User: The target is the dual specificity phosphatase catalytic domain-containing protein from Symmachiella: MREVIPGWLWIANTRAANDISSVLSEGVTAVIDLAIEEPVIVYPRDIIYCRLPLIDGEGNSPKLINMAIDLAATCLTDRTRLLIRCSAGMSRSPMIAAAAMARVRKIPLEEALTEVAKGAPHDISPGIWMEVEQALQLRTSLK

The starting antibody Fv, numbered sequentially along each chain, is: VH: QVQLKQSDAELVKPGASVKISCKASGYFYPQPLMHWVKQKPEQGLDWIGYINLYNGFTKYNEKFKDKVTLTADKSSSTASMHLNSLTSEDSAVYFCKRGYGRYDYWGQGTTLTVSS VL: DILMTQSHKFMSTSVGDRVSITCKASQDVYRSLAWYQQKPGRSPKVLIYSASSRATGVPDRFTGSGSGTDFTLTISNVQSEDLTDYFCQQSLDGPLTFGVGTKLELK

This is the structural model for those sequences.
């Protein structure tokens, strides 16, 4: 798994997320599981585990996308040590990490993705990028 | 419409160097990786490595790191693969590719022939 | 390195049949497996990604199954254009690795 914000935010693929002892040894206390195609992971009972399954592409509901961004942003604001995982660690987890960072730091999404990419490689699907951009725009206008 | 257009076939002598290019007709900022793959007849496919077209970061398969250098020109959306100290073992078809999953794009391939 | 093994280099079939091509990983790759088709003189084309998800424009007769170490590409109602090469690829860990391929040919 890879640090995006040292000591506070990690992203992981399926192998890294299933290495539970390593996840715990980094001090992770919350996990957001985005991998619709992968089975759930059983963490110790005191770990916050939320499965918010996203398709790597278009077809995700705006509500589910916003739940994932909101939870991630809340963890960052509250200084909860957070792991965001998907299957490959290349698209959904970097995307949600960038969206949460953009919200918390009040920076453009592209700048947030650049920061996320310093800690991990990425290859974001066009569909999920577009749907996250739309979700962020709708939330801004509701404020 | 993403298209990857590779440079023409090359015929070169042992010991020479060659550069194979791959021009992308469309660039999507969040998908920056260009992969390179070697295909020898009847020996299958070998992953060479990738380059990030945006920032130039590379990752190499260890077996190719002394043979291959990957570069990118962001202004022309062109990735290049330089192969040095060519031997007959380097004779193959080389592909560039982008994306993964449902977003999978391959160049047409560039045939490299190394002969004495 | 994760070794990808396709046990049959050649498989014979007839148009209209069902055929299954297998792929075995040397270690758990979870669902990080793709199936490619390659016609002579052409670049590879993805058929299946994430073990079982069909790529855009791929006919329903192509299905992928399996997870972990054992994977299968099944072609139902084989068509003449399906008589070509198929290989698997794992994307869990670098270096990315491919099976050597299975050539599907007319019996």
């Amino acid at each position: 798994m890879r640090e995006v914000i040292p000591g506070w935010l990690w992203i992981a693929n399926t192998r890294a997320a299933n290495d539970i002892s390593s996840v715990l040894s980094e001090g992770v206390t919350a996990v957001i599981d985005l991998a619709i195609e992968e089975p759930v992971i059983v963490y110790p009972r005191d770990i916050i585990y939320c499965r918010l399954p996203l398709i790597d592409g278009e077809g995700n509901s705006p509500k589910l996308i916003n739940m994932a961004i909101d939870l991630a942003a809340t963890c960052l604001t509250d200084r909860t040590r957070l792991l965001i995982r998907c299957s490959a660690g290349m698209s959904r987890s970097p995307m949600i990490a960038a969206a949460a960072m953009a919200r918390v730091r009040k920076i453009p999404l592209e700048e947030a993705l650049t920061e996320v990419a310093k800690g991990a490689p990425h290859d974001i699907s066009p569909g999920i990028w577009m749907e996250v951009e739309q979700a962020l725009q709708l939330r801004t206008s509701l404020k | 419409q993403v298209q990857l257009k590779q440079s023409d076939a090359e015929l070169v002598k042992p010991g020479a160097s060659v550069k194979i290019s791959c021009k992308a007709s469309g660039y999507f900022y969040p998908q920056p990786l260009m992969h390179w793959v070697k295909q020898k007849p009847e020996q299958g496919l070998d992953w060479i490595g990738y380059i990030n077209l945006y920032n130039g970061f590379t990752k190499y398969n260890e077996k190719f790191k002394d043979k291959v250098t990957l570069t990118a020109d962001k202004s022309s959306s062109t990735a290049s693969m330089h192969l040095n100290s060519l031997t007959s073992e380097d004779s193959a078809v080389y592909f560039c590719k982008r994306g993964y999953g449902r977003y999978d794009y391959w160049g047409q391939g560039t045939t490299l022939t190394v002969s004495s | 390195d994760i070794l990808m093994t396709q046990s049959h280099k050649f498989m014979s079939t007839s148009v209209g049949d069902r055929v299954s091509i297998t792929c075995k990983a040397s270690q758990d790759v979870y669902r990080s497996l793709a199936w490619y088709q390659q016609k002579p003189g052409r670049s590879p084309k993805v058929l299946i990604y994430s073990a079982s998800s069909r790529a855009t424009g791929v006919p329903d007769r192509f299905t992928g199954s399996g997870s972990g170490t054992d994977f299968t590409l099944t072609i139902s109602n084989v068509q003449s254009e399906d008589l070509t090469d198929y290989f698997c690829q794992q994307s869990l860990d670098g270096p990315l690795t491919f099976g050597v391929g299975t050539k599907l040919e007319l019996k």

Reply: Every structure and binding effect described here comes from a prediction model, not from a laboratory test.

User: VH Leu33 grazes target Met90, His122 and Asp123, VL Ser50 grazes target Glu37, and VL Leu92 rests against target Arg15. What happens to predicted binding with VH Leu33Thr, VL Ser50Asn and VL Leu92Met?

Reply: It gets much weaker in the prediction, so the start remains the running best. No reliable bound arrangement emerges, leaving no contacts to show which mutation is responsible.

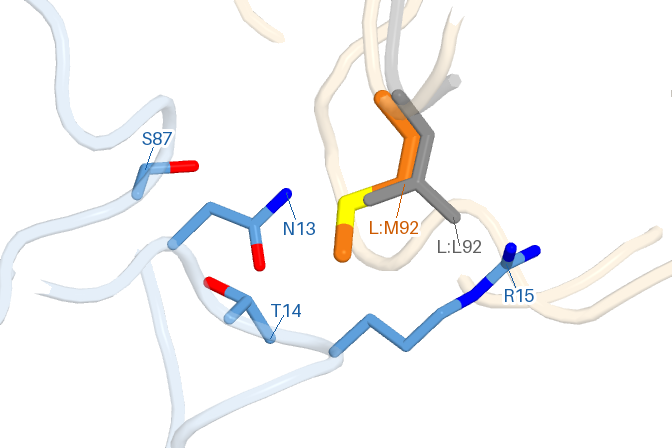
VL Leu92Met is overlaid on the earlier pose, with the old side chain gray, the new one orange, and target Asn13, Thr14, Arg15 and Ser87 blue. These views use one predicted model apiece and draw its polar contacts as dashes; the text counts only contacts that most of the models share.

User: VH Tyr100 hydrogen-bonds to target Asp56 and lies against Ser91 and Asp123. Give a verdict on VH Tyr100His: tighter, looser or the same predicted binding?

Reply: Tighter, as modelled, and this becomes the running best. Histidine keeps the bond to target Asp56 and adds bonds to Ser125 and to the side chain and backbone of Asp123. Its compact ring, able to donate and accept hydrogen bonds, probably suits this polar patch.

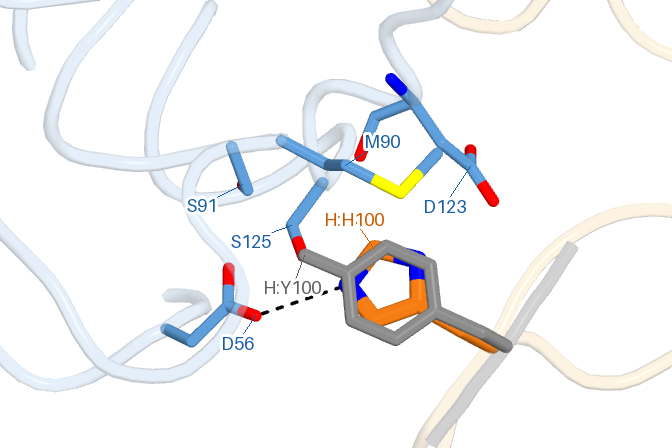
VH Tyr100His is shown with target Asp56, Ser91, Asp123 and Ser125.

User: VH Tyr29 touches target Glu110, Leu113 and Trp129, hydrogen-bonding to Thr114 and the Glu110 backbone. VL Asp93 forms a salt bridge with target Arg15. Predict how VH Tyr29Glu with VL Asp93Tyr shifts affinity.

Reply: Downward; predicted affinity drops sharply, and the complex is too uncertain to read. Placing an acid near target Glu110 and removing the salt bridge could both contribute.

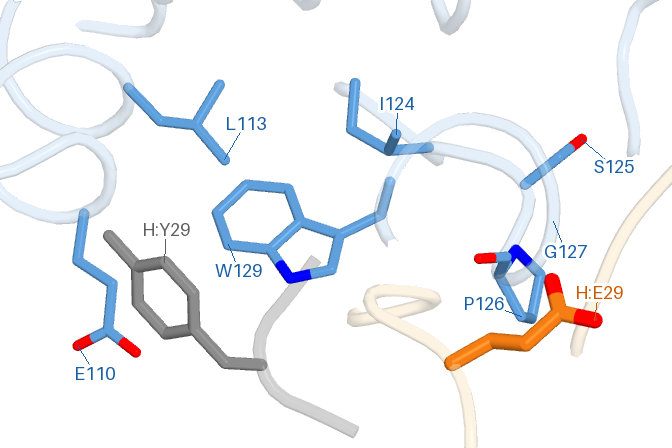
VH Tyr29Glu is overlaid on the earlier pose near target Glu110, Leu113 and Trp129.

User: VH Leu33 now contacts target Pro121. VH Tyr103 lies against target Gly57, Ser125 and Pro126 and hydrogen-bonds to Glu58. Would VH Leu33Arg with VH Tyr103Thr make a stronger or weaker predicted binder?

Reply: A much weaker one is predicted, with no dependable placement on the target. Arginine may be hard to bury, and threonine may lack the ring's reach, but their effects cannot be separated.

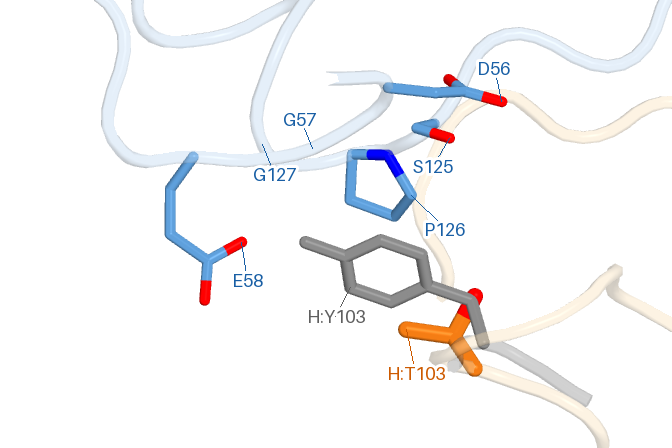
VH Tyr103Thr is overlaid on the earlier pose near target Gly57, Glu58, Ser125 and Pro126.

User: VH Tyr29 bonds to target Glu110 and Thr114, VH Phe57 brushes target Gly119, and VL Tyr30 touches target Thr14, Arg15 and Asn18. What happens with VH Tyr29Phe, VH Phe57Asn and VL Tyr30His?

Reply: Predicted binding gets much weaker. VH Phe29 keeps its packing but loses the hydrogen bonds, VH Asn57 makes no lasting contact, and VL His30 lets go of target Asn18. Any of these losses might matter.

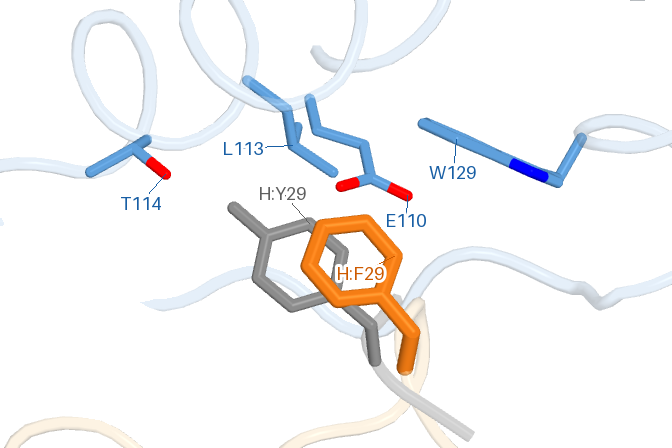
VH Tyr29Phe is shown with target Glu110, Leu113, Thr114 and Trp129.

User: VH Asn52 has no stable contact, and VH Phe57 skims target Gly119. VL Arg31 touches and hydrogen-bonds to target Glu37 and Glu38. What is the verdict on VH Asn52Asp, VH Phe57Tyr and VL Arg31Tyr?

Reply: Tighter predicted binding, and all three join the running best. VL Tyr31 spreads across target Glu37, Glu38 and Pro39, keeping its backbone bond to Glu38, while neither new VH residue makes steady contact. The broader aromatic packing may help, though no mutation can be credited individually.

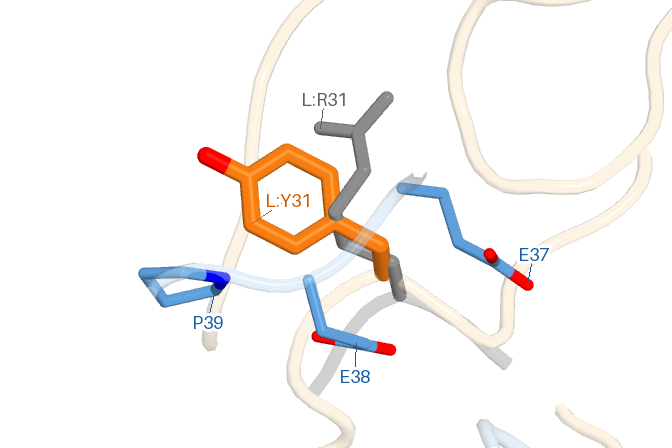
VL Arg31Tyr is shown with target Glu37, Glu38 and Pro39.

User: VH Gln31 hydrogen-bonds to target Asp123 and rests against it and Pro126. Predict which way VH Gln31His moves affinity.

Reply: Downward; affinity is expected to fall steeply. The histidine only grazes target Asp123. In the loop as it stands, the ring apparently cannot replace glutamine's hydrogen bond.

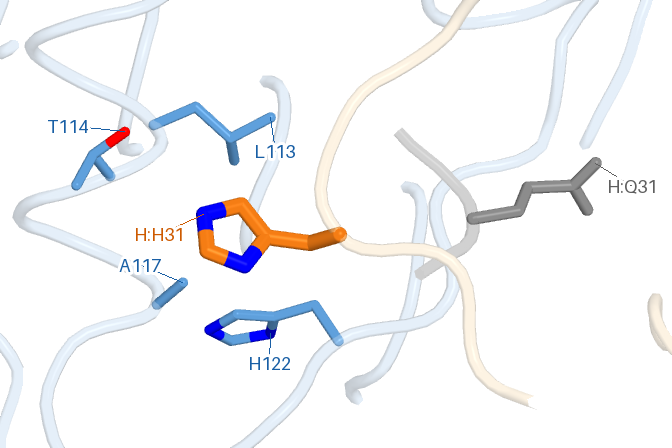
VH Gln31His is shown near target Leu113, Thr114, Ala117 and His122, with the old binder overlaid on the new pose.

User: If VH Gln31Lys replaced that same glutamine beside target Asp123, would you expect a stronger or weaker binder?

Reply: Much weaker, by prediction. Lysine finds no steady partner despite the nearby acid. VH Pro30 also loses its backbone bond to target Ile124, and VH Pro32 leaves target His122, suggesting that the loop is unseated.

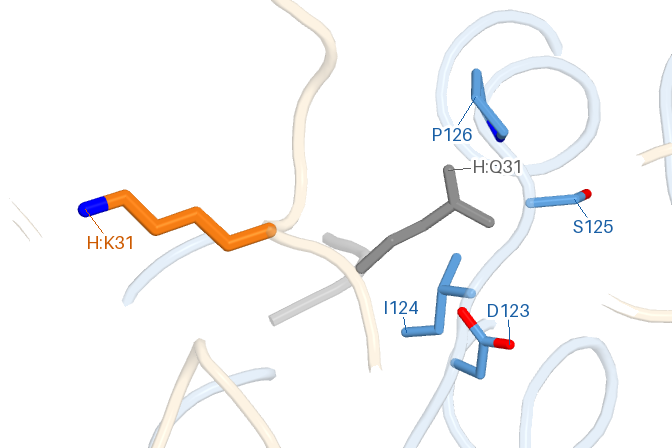
VH Gln31Lys is shown with target Asp123, Ile124, Ser125 and Pro126.

User: VH Pro32 sits against target His122. What happens to binding if we go with VH Pro32Thr?

Reply: Modelled binding gets weaker. Threonine bonds to the backbone of target His122, but VH Gln31 loses its bond to target Asp123. Proline's rigidity may help position that glutamine.

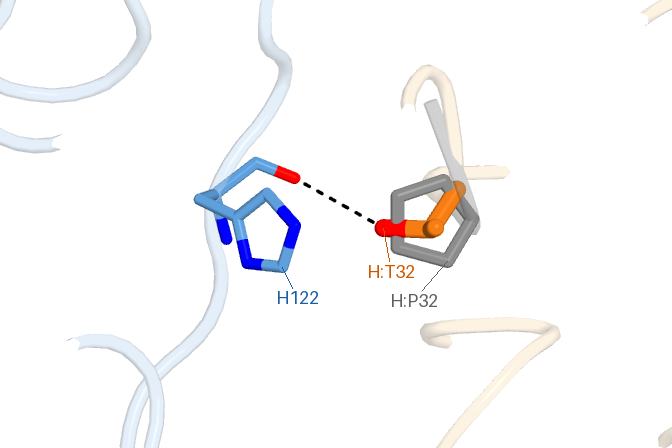
VH Pro32Thr is shown with target His122.

User: The running best still has VH Gln31 on target Asp123 and Pro126, and VH Pro32 on target His122. Give a verdict on VH Gln31His and VH Pro32Thr together.

Reply: Tighter in the prediction, so the pair enters the running best although each alone hurts. VH His31 hydrogen-bonds to target Glu110 and His122 and nestles among Leu113, His122, Ile124 and Trp129. It takes over the backbone bond to target Ile124 from VH Pro30, while VH Thr32 bonds to target Asp123. Removing proline plausibly lets the loop shift, with histidine entering the pocket and threonine assuming glutamine's role.

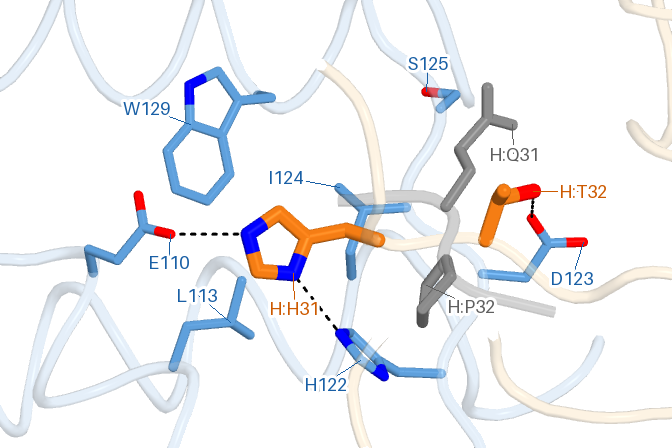
VH Gln31His and Pro32Thr are shown with target Glu110, Leu113, His122, Asp123, Ile124 and Trp129.

User: VH Tyr29 now contacts target Ile124, Pro126 and Trp129. VH Tyr103 keeps its packing and bonds to target Glu58 and Gly127, while VL Leu92 meets target Asn13, Thr14 and Arg15. Predict the affinity shift for VH Tyr29Ile, VH Tyr103Val and VL Leu92Tyr.

Reply: Downward, with a large predicted drop and no trustworthy complex. The branched VH replacements lack tyrosine's ring and hydroxyl, and VL Tyr92 may crowd its site, but the cause remains unresolved.

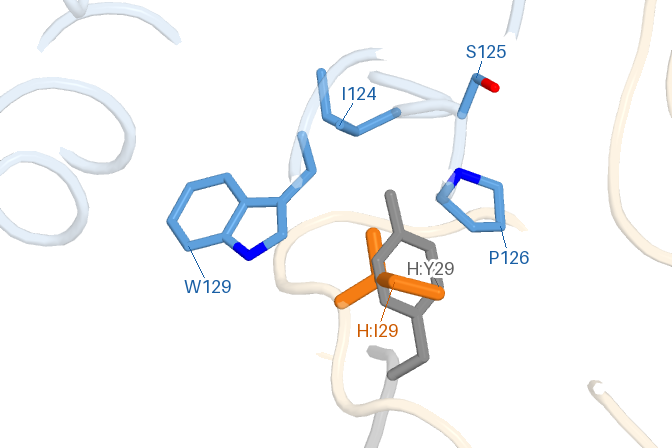
VH Tyr29Ile is shown with target Ile124, Ser125, Pro126 and Trp129.

User: VL Tyr31 rests on target Glu38 and Pro39, and VL Asp93 pairs with target Arg15. Would you expect VL Tyr31Phe with VL Asp93Ser to give a stronger or weaker binder?

Reply: Far weaker, as computed. VL Phe31 retains the packing but loses the backbone bond to target Glu38, and VL Ser93 replaces the salt bridge with a hydrogen bond. VH His31 also loses its bonds to target Glu110 and His122. Either mutation could be responsible.

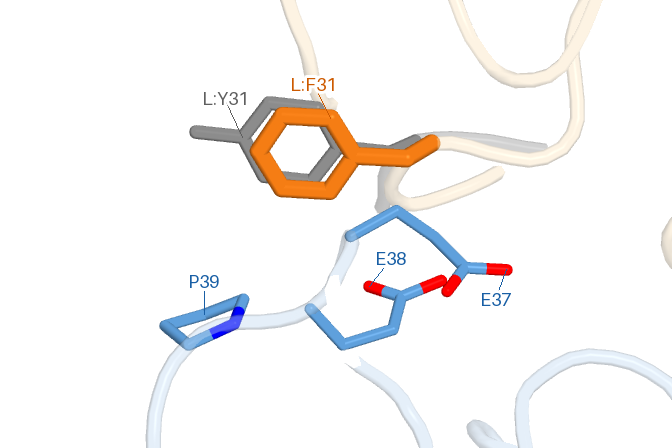
VL Tyr31Phe is shown with target Glu37, Glu38 and Pro39.

User: What happens with VL Asp93Ser alone, changing only the salt-bridge partner of target Arg15?

Reply: Predicted binding gets much weaker. Serine again hydrogen-bonds to target Arg15, and VH His31 loses the same bonds. This mutation suffices for a large loss, perhaps because the charge pair steadies the whole interface. The effect of VL Tyr31Phe alone remains unknown.

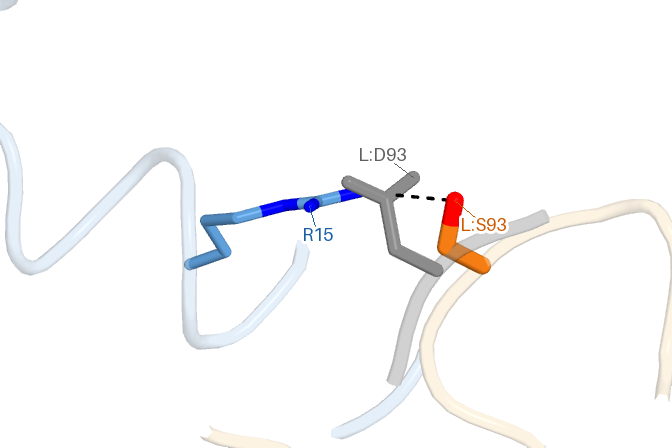
VL Asp93Ser is shown with target Arg15.

User: VH Leu33 now sits among target Met90, Pro121, His122 and Asp123. If VH Leu33Tyr were made, would you predict a stronger or weaker binder?

Reply: A much weaker one is predicted. No convincing complex forms, so contacts cannot explain it, but tyrosine may be too bulky for this space.

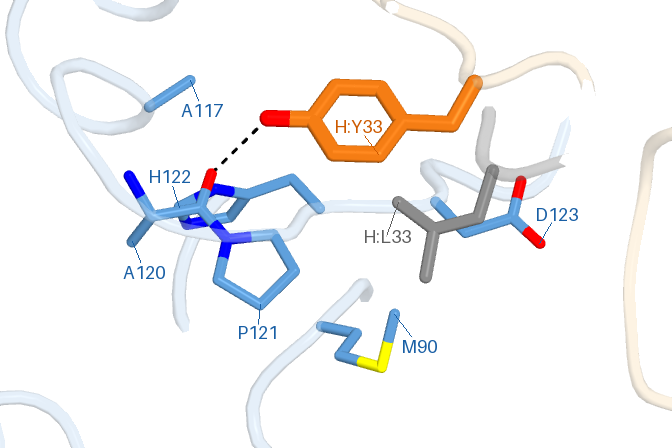
VH Leu33Tyr is shown with target Met90, Pro121, His122 and Asp123.

User: Which design is best overall?

Reply: The one carrying VH Gln31His, Pro32Thr, Asn52Asp, Phe57Tyr and Tyr100His, plus VL Arg31Tyr. It has a confidently modelled interface and is predicted to bind far better than the start.

Its sequence is: VH: QVQLKQSDAELVKPGASVKISCKASGYFYPHTLMHWVKQKPEQGLDWIGYIDLYNGYTKYNEKFKDKVTLTADKSSSTASMHLNSLTSEDSAVYFCKRGHGRYDYWGQGTTLTVSS VL: DILMTQSHKFMSTSVGDRVSITCKASQDVYYSLAWYQQKPGRSPKVLIYSASSRATGVPDRFTGSGSGTDFTLTISNVQSEDLTDYFCQQSLDGPLTFGVGTKLELK

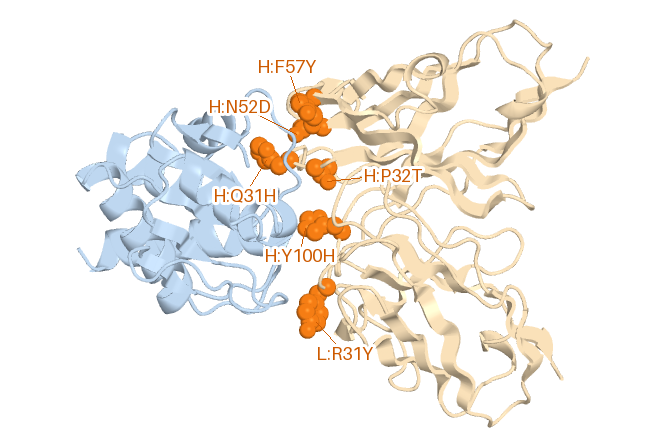
The whole final complex shows the target in pale blue, the binder in pale orange and the mutated side chains as orange spheres.

User: What does this target want from a binder?

Reply: The predictions favor compact hydrogen-bonding side chains around target His122 to Ser125: VH His100, and VH His31 paired with Thr32. They also favor an acid at VL 93 facing target Arg15, and a medium-sized hydrophobic residue, leucine, at VH 33.

Tyrosines supply packing at VH 29 and 103 around target Pro126, at VH 57 along target Gly119 to Pro121, and at VL 31 on target Glu38 and Pro39, while VH Asp52 bonds to target His122. Support for these comes only from combined mutations. VH Tyr50, Tyr54, Asn55 and Arg102 also make contact, the last pairing with target Glu58, but remain untested.

The predictions argue against serine at VL 93, tyrosine at VH 33, lysine at VH 31 beside proline, and either half of the VH His31 and Thr32 pair alone. More tentatively, they discourage giving up the tyrosines at VH 29 and 103.